Interviewer: The target is the protein component of ribonuclease P: MLATRNRLRTSTDFSTTVRSGVRNGRRNVVLYTVAIAADEPSRIGFIVSKSVGNAVVRNLVKRRLREAGALSLQQYGTGFAIVVRALPAAAAASWDQLLADYNAALETTMKRLGGRLPRAASVVSRETRQEGTPRA

The starting design is a 94-residue minibinder: MEELEKKIIEVLERLYEENPEEFKKIMEEYIDSPEDMIDMTIIAFFRLGVVPVVKKEVFGEEGKELDEDEFEFVFDILEEFVKKLVKKYKEENQ

Backbone model:
């Protein structure tokens, strides 16, 4: 479950993130990601409109996206505001499909943000070998 | 909530009508991708300040934040409005 401190809750924060964030869309979701102060807890907000389905379907999709968001905080726990918009296809998507789309969109936005962030953390650090390092 | 919806639609219509070149540019650029046209048009409304305008003019208090349910209500209306705009634009420009 996504902790309260990691929920994006104000309409100002939603607006700023959608307006200014780096966007990436997949079949089931669109993500908007913006950098915030590096020592602030990351905050994730969710938009699941009526286009996704009835209240039962929307609540299920919201719950799954909150779980995907919570998992992503293992890597991105500070320094970001993220808005996750569910697309109509999300209604029929499996958990694995939603999670894969969420992670792929997030990684894409993070790579594009790398060109817009201060370079305080070096990519040569062992703790950041997820990007640009030989892994497999 | 019909009264709130009408007020929100009036804000959207005003923002759209006051910024014809911005919306024309988006619609022309994304004519081949209706999904992108919808998304970029929604983003344009956020850039034009739709949320603070709705907070002030519809909910009656400058500086008051919309809660999650209120924000979703506004977003639902915005999304449907944009879908109609995109449909109308495509019908007029085929």
């Amino acid at each position: 479950m996504l902790a309260t401190r990691n929920r994006l809750r104000t309409s100002t924060d939603f607006s700023t993130t959608v307006r200014s964030g780096v966007r990436n869309g997949r079949r089931n979701v669109v993500l908007y990601t913006v950098a915030i102060a590096a020592d602030e807890p990351s905050r994730i907000g969710f938009i699941v409109s009526k286009s996704v389905g009835n209240a039962v379907v929307r609540n299920l999709v919201k719950r799954r996206l909150r779980e995907a968001g919570a998992l992503s905080l293992q890597q991105y726990g500070t320094g970001f505001a993220i808005v996750v918009r569910a697309l109509p296809a999300a209604a029929a998507a499996s958990w694995d499909q939603l999670l894969a789309d969420y992670n792929a969109a997030l990684e894409t936005t993070m790579k594009r943000l790398g060109g817009r962030l201060p370079r305080a953390a070096s990519v040569v650090s062992r703790e950041t070998r997820q990007e640009g390092t030989p892994r497999a | 909530m019909e009264e709130l919806e009408k007020k929100i639609i009036e804000v959207l219509e005003r923002l759209y009508e006051e910024n014809p070149e911005e919306f024309k540019k988006i619609m022309e650029e994304y004519i081949d991708s209706p999904e992108d046209m919808i998304d970029m048009t929604i983003i344009a409304f956020f850039r034009l300040g739709v949320v603070p305008v709705v907070k002030k003019e519809v909910f009656g208090e400058e500086g008051k934040e919309l809660d999650e349910d209120e924000f979703e209500f506004v977003f639902d209306i915005l999304e449907e409005f944009v879908k109609k705009l995109v449909k109308k634009y495509k019908e007029e420009n085929q």

How does it sit?

Designer: Every structure and outcome here is computed by a prediction model, with nothing measured in the lab. The binder's third helix lies across the target's Ser15, Val18, Arg19 and Tyr32, with its Asp36 and Asp39 forming salt bridges to target Arg23. A binder loop carrying Glu65 and Leu66 meets the target's Thr10, Ser11 and Thr12. The fifth helix lays Phe71 and Phe75 against target Ile47 and extends Glu79 to target Ser49, Ser51 and Arg85.

Interviewer: What does Ile43→Val do in the binder's third helix?

Designer: It comes out ahead in the prediction and becomes the working design. Both side chains rest against target Tyr32, so valine keeps the hydrophobic contact with one carbon fewer. Elsewhere, binder Glu68 loses its salt bridge to target Arg66. The smaller residue may fit more comfortably, though the contacts don't show why.

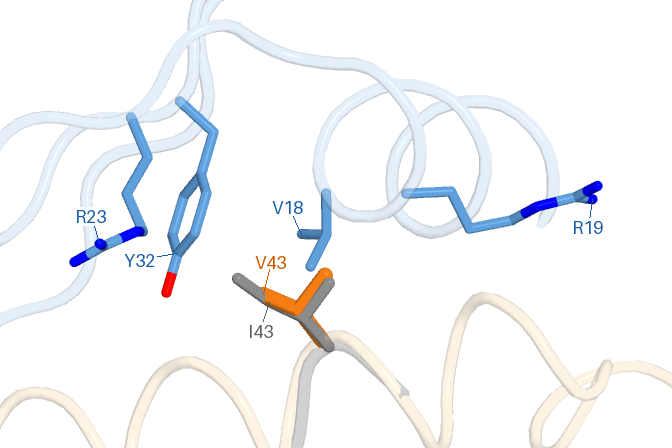
Ile43→Val near target Val18, Arg19, Arg23 and Tyr32, with the old side chain gray, the new one orange and target residues blue. These views use one predicted model apiece and draw its polar contacts as dashes; some don't hold up in repeat predictions, and the text doesn't count them.

Interviewer: And Ile42→Gln, next door?

Designer: That is expected to be a much weaker binder. Either residue only grazes target Arg85, so the contacts offer little explanation. Perhaps isoleucine supports the binder's own hydrophobic packing, which polar glutamine would do poorly.

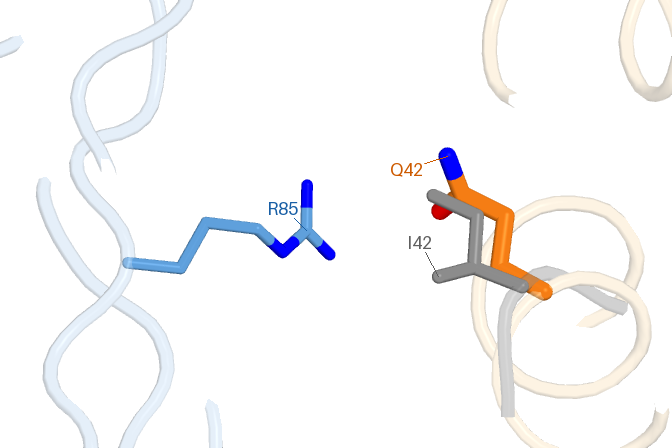
Ile42→Gln beside target Arg85.

Interviewer: How about Leu66→Ile/Phe71→Asn/Glu72→Asp?

Designer: The trio falls far behind in the prediction, with no reliable placement on the target. In the working design, Leu66 contacts target Ser11, Phe71 covers target Ser11, Phe14 and Ile47, and Glu72 pairs with target Lys62. Trading an aromatic ring for a small amide could leave that largely hydrophobic patch uncovered, but the three effects can't be separated.

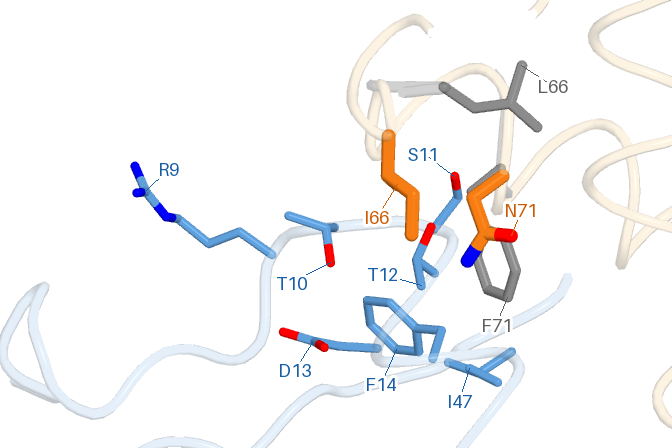
Leu66→Ile and Phe71→Asn, overlaid on the earlier design's pose, with target Arg9 through Phe14 and Ile47.

Interviewer: What happens with Arg47→Asp, back in the third helix?

Designer: A weaker binder is expected. Binder Arg47 lies along target Arg19 and hydrogen-bonds to its backbone. Aspartate swaps those contacts for a salt bridge to the same residue, and binder Glu68 regains its bridge to target Arg66. Opposite charges look attractive, but the long side chain's reach and backbone bond may be worth more here.

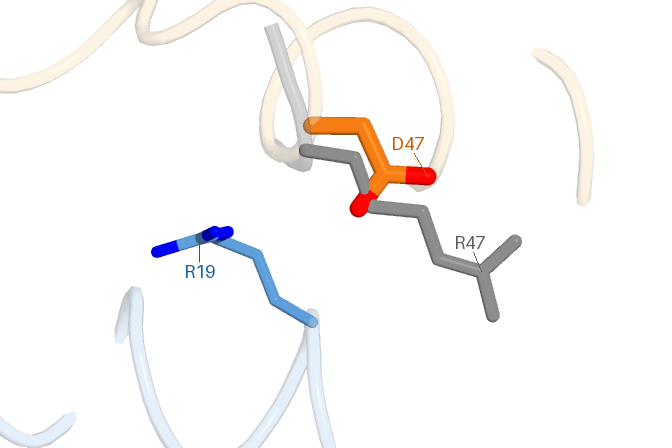
Arg47→Asp next to target Arg19.

Interviewer: Where does Glu72→Met leave things?

Designer: It is expected to be a stronger binder, and the working design now carries Val43 and Met72. Glutamate forms a salt bridge with target Lys62, whereas methionine settles against target Ile47 and Ser49. Its flexible, nonpolar chain plausibly extends the patch made by binder Phe71 and Phe75, which could outweigh a charge pair that competes with water.

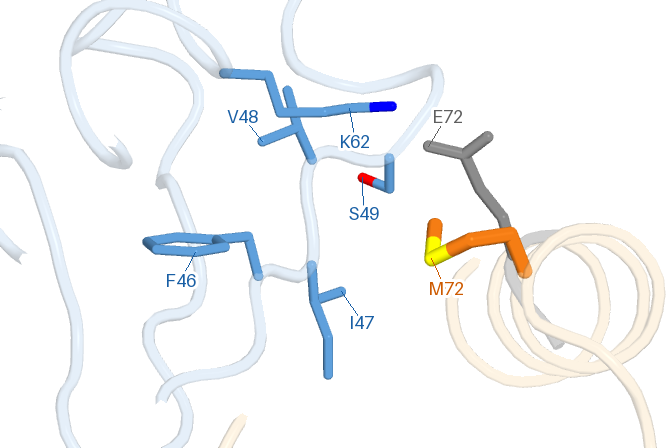
Glu72→Met with target Phe46, Ile47, Val48, Ser49 and Lys62.

Interviewer: What about Tyr89→Trp, further along the fifth helix?

Designer: The prediction is about level, so Tyr89 stays. Neither ring keeps in contact with the target, leaving the larger one nothing obvious to gain. Binder Asp76 loses a contact with target Ser49 at no apparent cost.

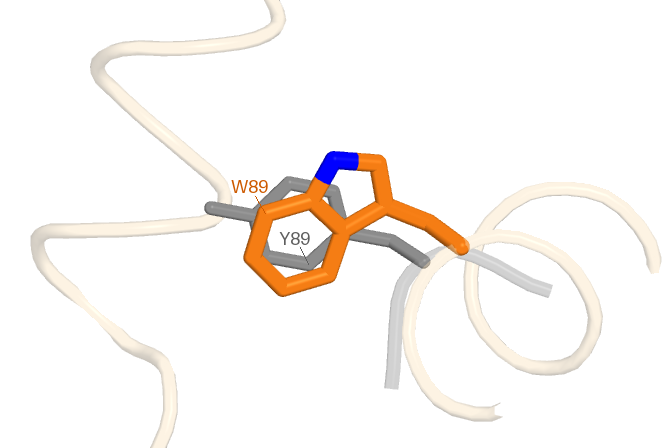
Tyr89→Trp, with no target residue near enough to draw.

Interviewer: How does Lys55→Gln/Phe71→Tyr/Lys83→Glu fare?

Designer: It comes out behind in the prediction. Tyr71 still meets target Ser11 and Phe14 but loses target Ile47, and binder Val51 loses target Ser11. Binder positions 55 and 83 only skim the target, before and after. The added hydroxyl may sit poorly in a hydrophobic spot, although this trial doesn't isolate it.

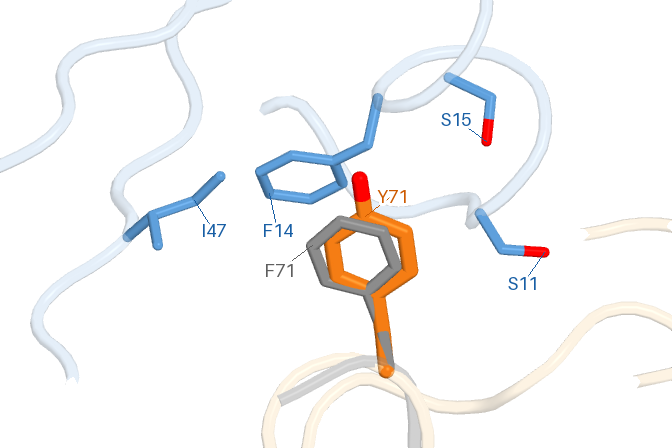
Phe71→Tyr among target Ser11, Phe14, Ser15 and Ile47.

Interviewer: And the charge reversal Glu79→Lys?

Designer: The expectation is a far weaker binder, and the model finds no convincing bound arrangement. Glu79 hydrogen-bonds to target Ser49 and Ser51 and forms a salt bridge with target Arg85. Lysine can't accept those hydrogen bonds and would bring positive charge toward the arginine. Since this is a lone mutation, it points to Glu79 as an anchor.

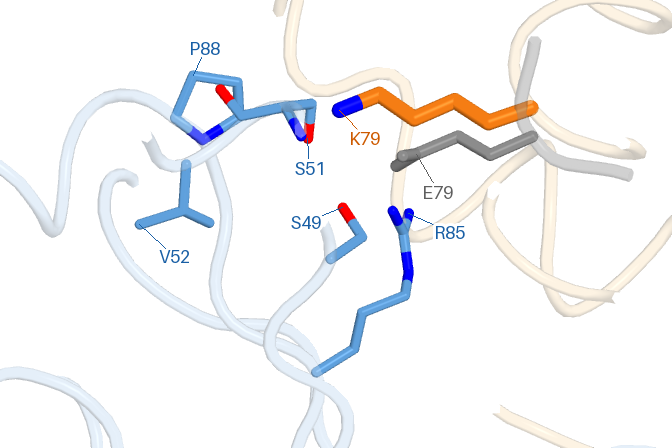
Glu79→Lys, overlaid on the earlier design's pose, with target Ser49, Ser51, Val52, Arg85 and Pro88.

Interviewer: What comes of Asp36→Gly/Leu66→Phe/Phe75→Tyr?

Designer: This combination lands far behind in the prediction, again without a trustworthy placement. Glycine can't make Asp36's salt bridge to target Arg23 and tends to loosen helices. Phenylalanine adds bulk where Leu66 meets target Ser11, and tyrosine adds a hydroxyl where Phe75 rests on target Ile47, Ser49 and Arg85. Any of these could contribute.

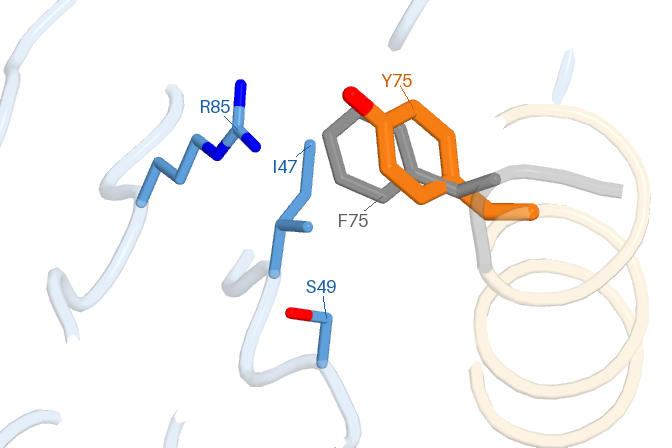
Phe75→Tyr with target Ile47, Ser49 and Arg85.

Interviewer: How about Met40→Trp/Arg47→Asp/Asp76→Ser?

Designer: That too is expected to be a much weaker binder. Met40 lies against target Arg23, Arg47 against target Arg19, and Asp76 against target Ser49 and Lys50, bonding to the lysine's backbone. All three replacements make only glancing contact. Binder Met72 picks up target Val48, but it and Phe75 lose target Ser49, while binder Phe46 loses target Arg19. The interface seems to loosen along both helices.

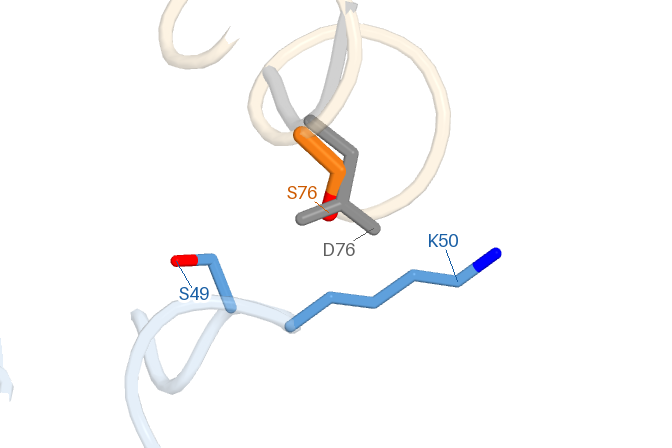
Asp76→Ser beside target Ser49 and Lys50.

Interviewer: What does Lys83→Met do alone?

Designer: It leaves the prediction essentially unchanged and isn't kept. Both residues just brush target Ser51, so the charge at this edge seems to matter little. Binder Val51 also loses its contact with target Ser11, without evident effect.

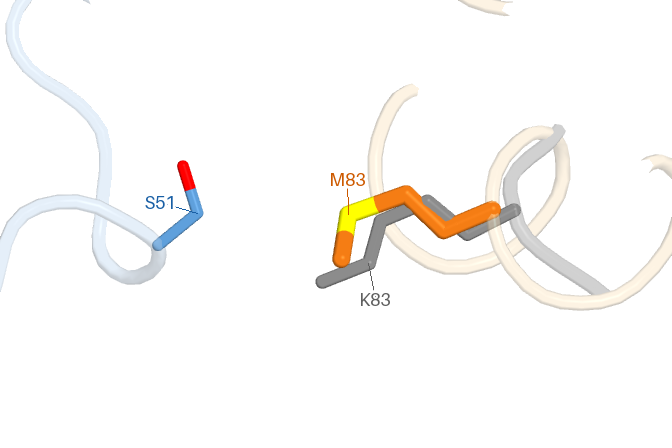
Lys83→Met near target Ser51.

Interviewer: And Ile9→Val, in the binder's first helix?

Designer: It comes out roughly even in the prediction, so the working design keeps Ile9. Neither residue has lasting contact with the target, and the binder appears to tolerate this small trim.

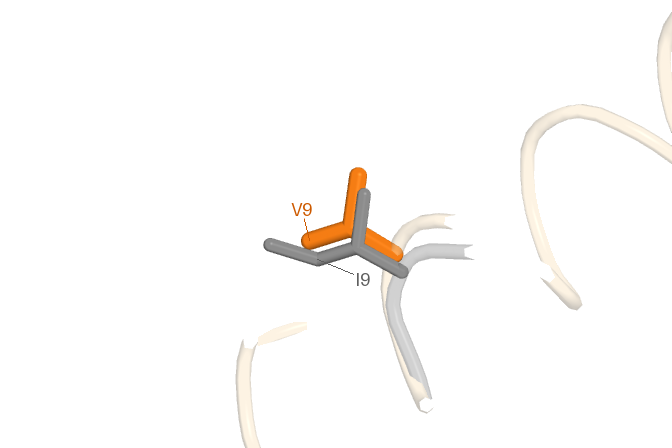
Ile9→Val, with no target residue within drawing range.

Interviewer: What about Glu2→Ser/Val53→Ile/Lys55→Glu?

Designer: Together they come out ahead in the prediction, and all three join the working design. Binder positions 2 and 53 stay off the target. Lys55 only grazes target Ser11 and Thr12, whereas Glu55 hydrogen-bonds to Ser11.

The binder's loop adjusts too. Glu65 gives up its bonds to target Ser11 and the Thr12 backbone, while gaining a bond to target Thr10 and close contact with Thr12. Leu66 adds a main-chain hydrogen bond with the target's Ser11 backbone. An acid suits these hydroxyl-rich surroundings, making Glu55 a plausible contributor, but the credit belongs to the set.

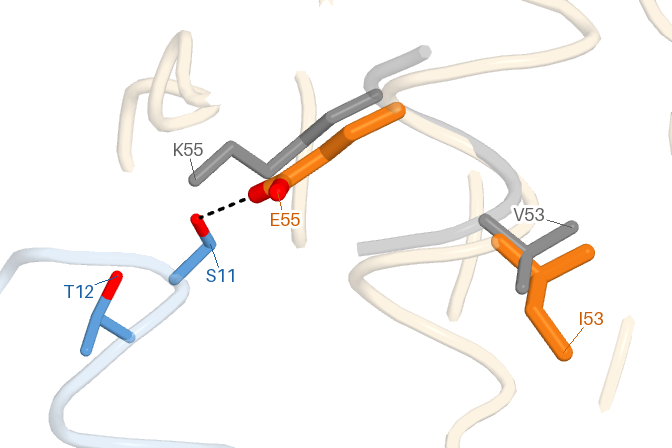
Lys55→Glu and Val53→Ile, with target Ser11 and Thr12.

Interviewer: How does Val51→Glu/Glu65→Asp/Leu66→Met do in that same region?

Designer: It is expected to be a weaker binder. Glu51 keeps valine's contacts with target Ser11 and Ser15 and adds hydrogen bonds to target Ser11 and Thr12. Asp65 bonds to target Thr10, Ser11 and Thr12, and Met66 preserves leucine's contacts. Elsewhere, binder Glu68 gains target Phe14, while binder Asp39 stops lying against target Arg23. The new bonds may not repay the cost of crowding acids together and stripping away their water.

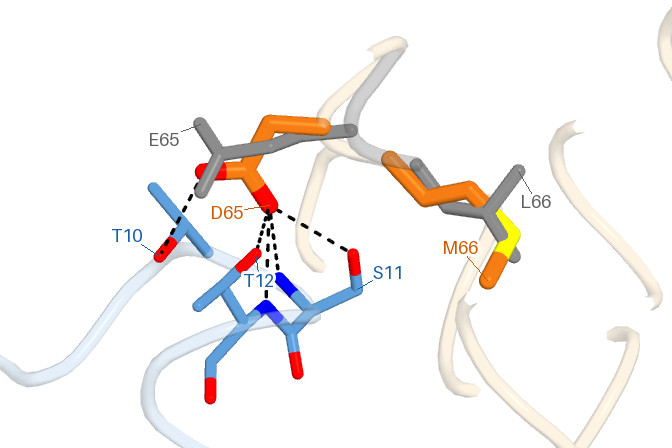
Glu65→Asp and Leu66→Met with target Thr10, Ser11 and Thr12.

Interviewer: And Glu55→Arg/Leu66→Asn/Glu68→Pro?

Designer: The prediction puts it far behind. Arg55 loses glutamate's hydrogen bond to target Ser11. Asn66 bonds to target Ser11 and Thr12, and Pro68 presses against target Arg9, Thr10 and Phe14, where glutamate has little contact. Binder Phe71 gains target Ser15, but binder Glu65 loses its bonds to target Thr10 and Thr12. The new contacts may come at the expense of a better loop arrangement, though no one mutation can be blamed.

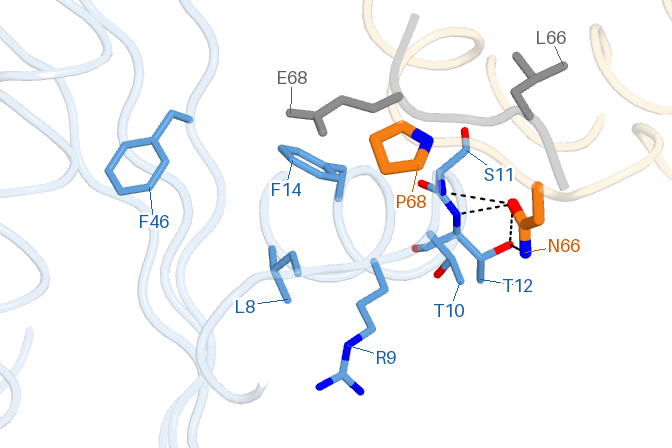
Leu66→Asn and Glu68→Pro with target Leu8 through Thr12, Phe14 and Phe46.

Interviewer: What does Asp76→Ser do by itself?

Designer: It comes out behind in the prediction. Aspartate rests against target Lys50 and hydrogen-bonds to its backbone, while the shorter, uncharged serine hardly reaches it. Binder Met72 gains target Phe14, but the loop's hold slackens, including Glu65's bond to target Thr10. This suggests the aspartate helps seat the binder, and that losing it contributes to the earlier triple mutant's drop.

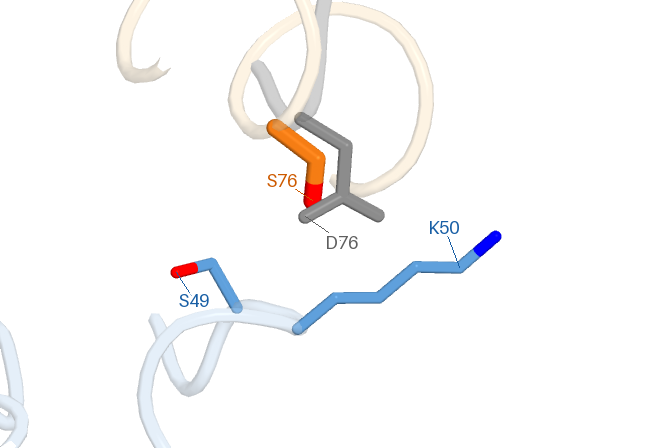
Asp76→Ser with target Ser49 and Lys50.

Interviewer: Which design is best overall?

Designer: The one carrying Glu2→Ser/Ile43→Val/Val53→Ile/Lys55→Glu/Glu72→Met. It is expected to be a much stronger binder than the start, and its interface is predicted with confidence.

Its sequence is: MSELEKKIIEVLERLYEENPEEFKKIMEEYIDSPEDMIDMTIVAFFRLGVVPIVEKEVFGEEGKELDEDEFMFVFDILEEFVKKLVKKYKEENQ

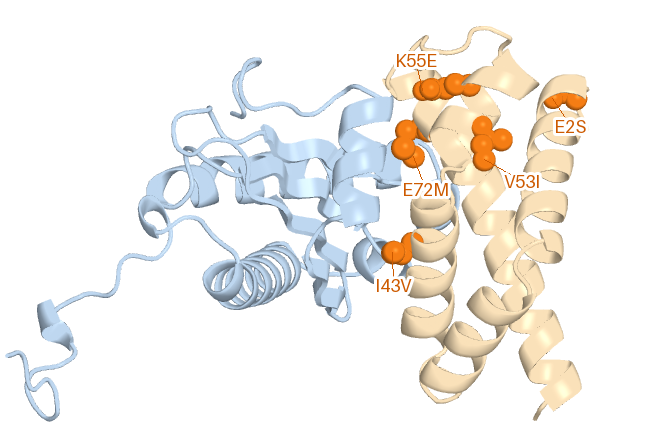
The whole final complex, with the target pale blue, the binder pale orange and side chains that differ from the start as orange spheres.

Interviewer: So what does this target want from a binder?

Designer: The predictions favor a hydrophobic center with well-placed acids around it. Binder Phe71, Met72 and Phe75 cover the area around target Ile47, while a compact Val43 meets target Tyr32. Among the acids, single mutations support Glu79, facing target Ser49, Ser51 and Arg85, and Asp76, at the target's Lys50 backbone. Binder Asp36 and Asp39 pair with target Arg23, and Glu55, Glu65 and Leu66's backbone hold the target's Thr10 to Thr12, though none of these is tested alone.

The predictions also favor keeping binder Ile42 nonpolar and the long Arg47 beside target Arg19. They argue against a positive charge at binder position 79, serine at 76 and, less certainly, polar groups at 71 or proline at 68. An extra salt bridge or hydrogen bond is not enough by itself, since several variants gain one and still come out behind in the prediction.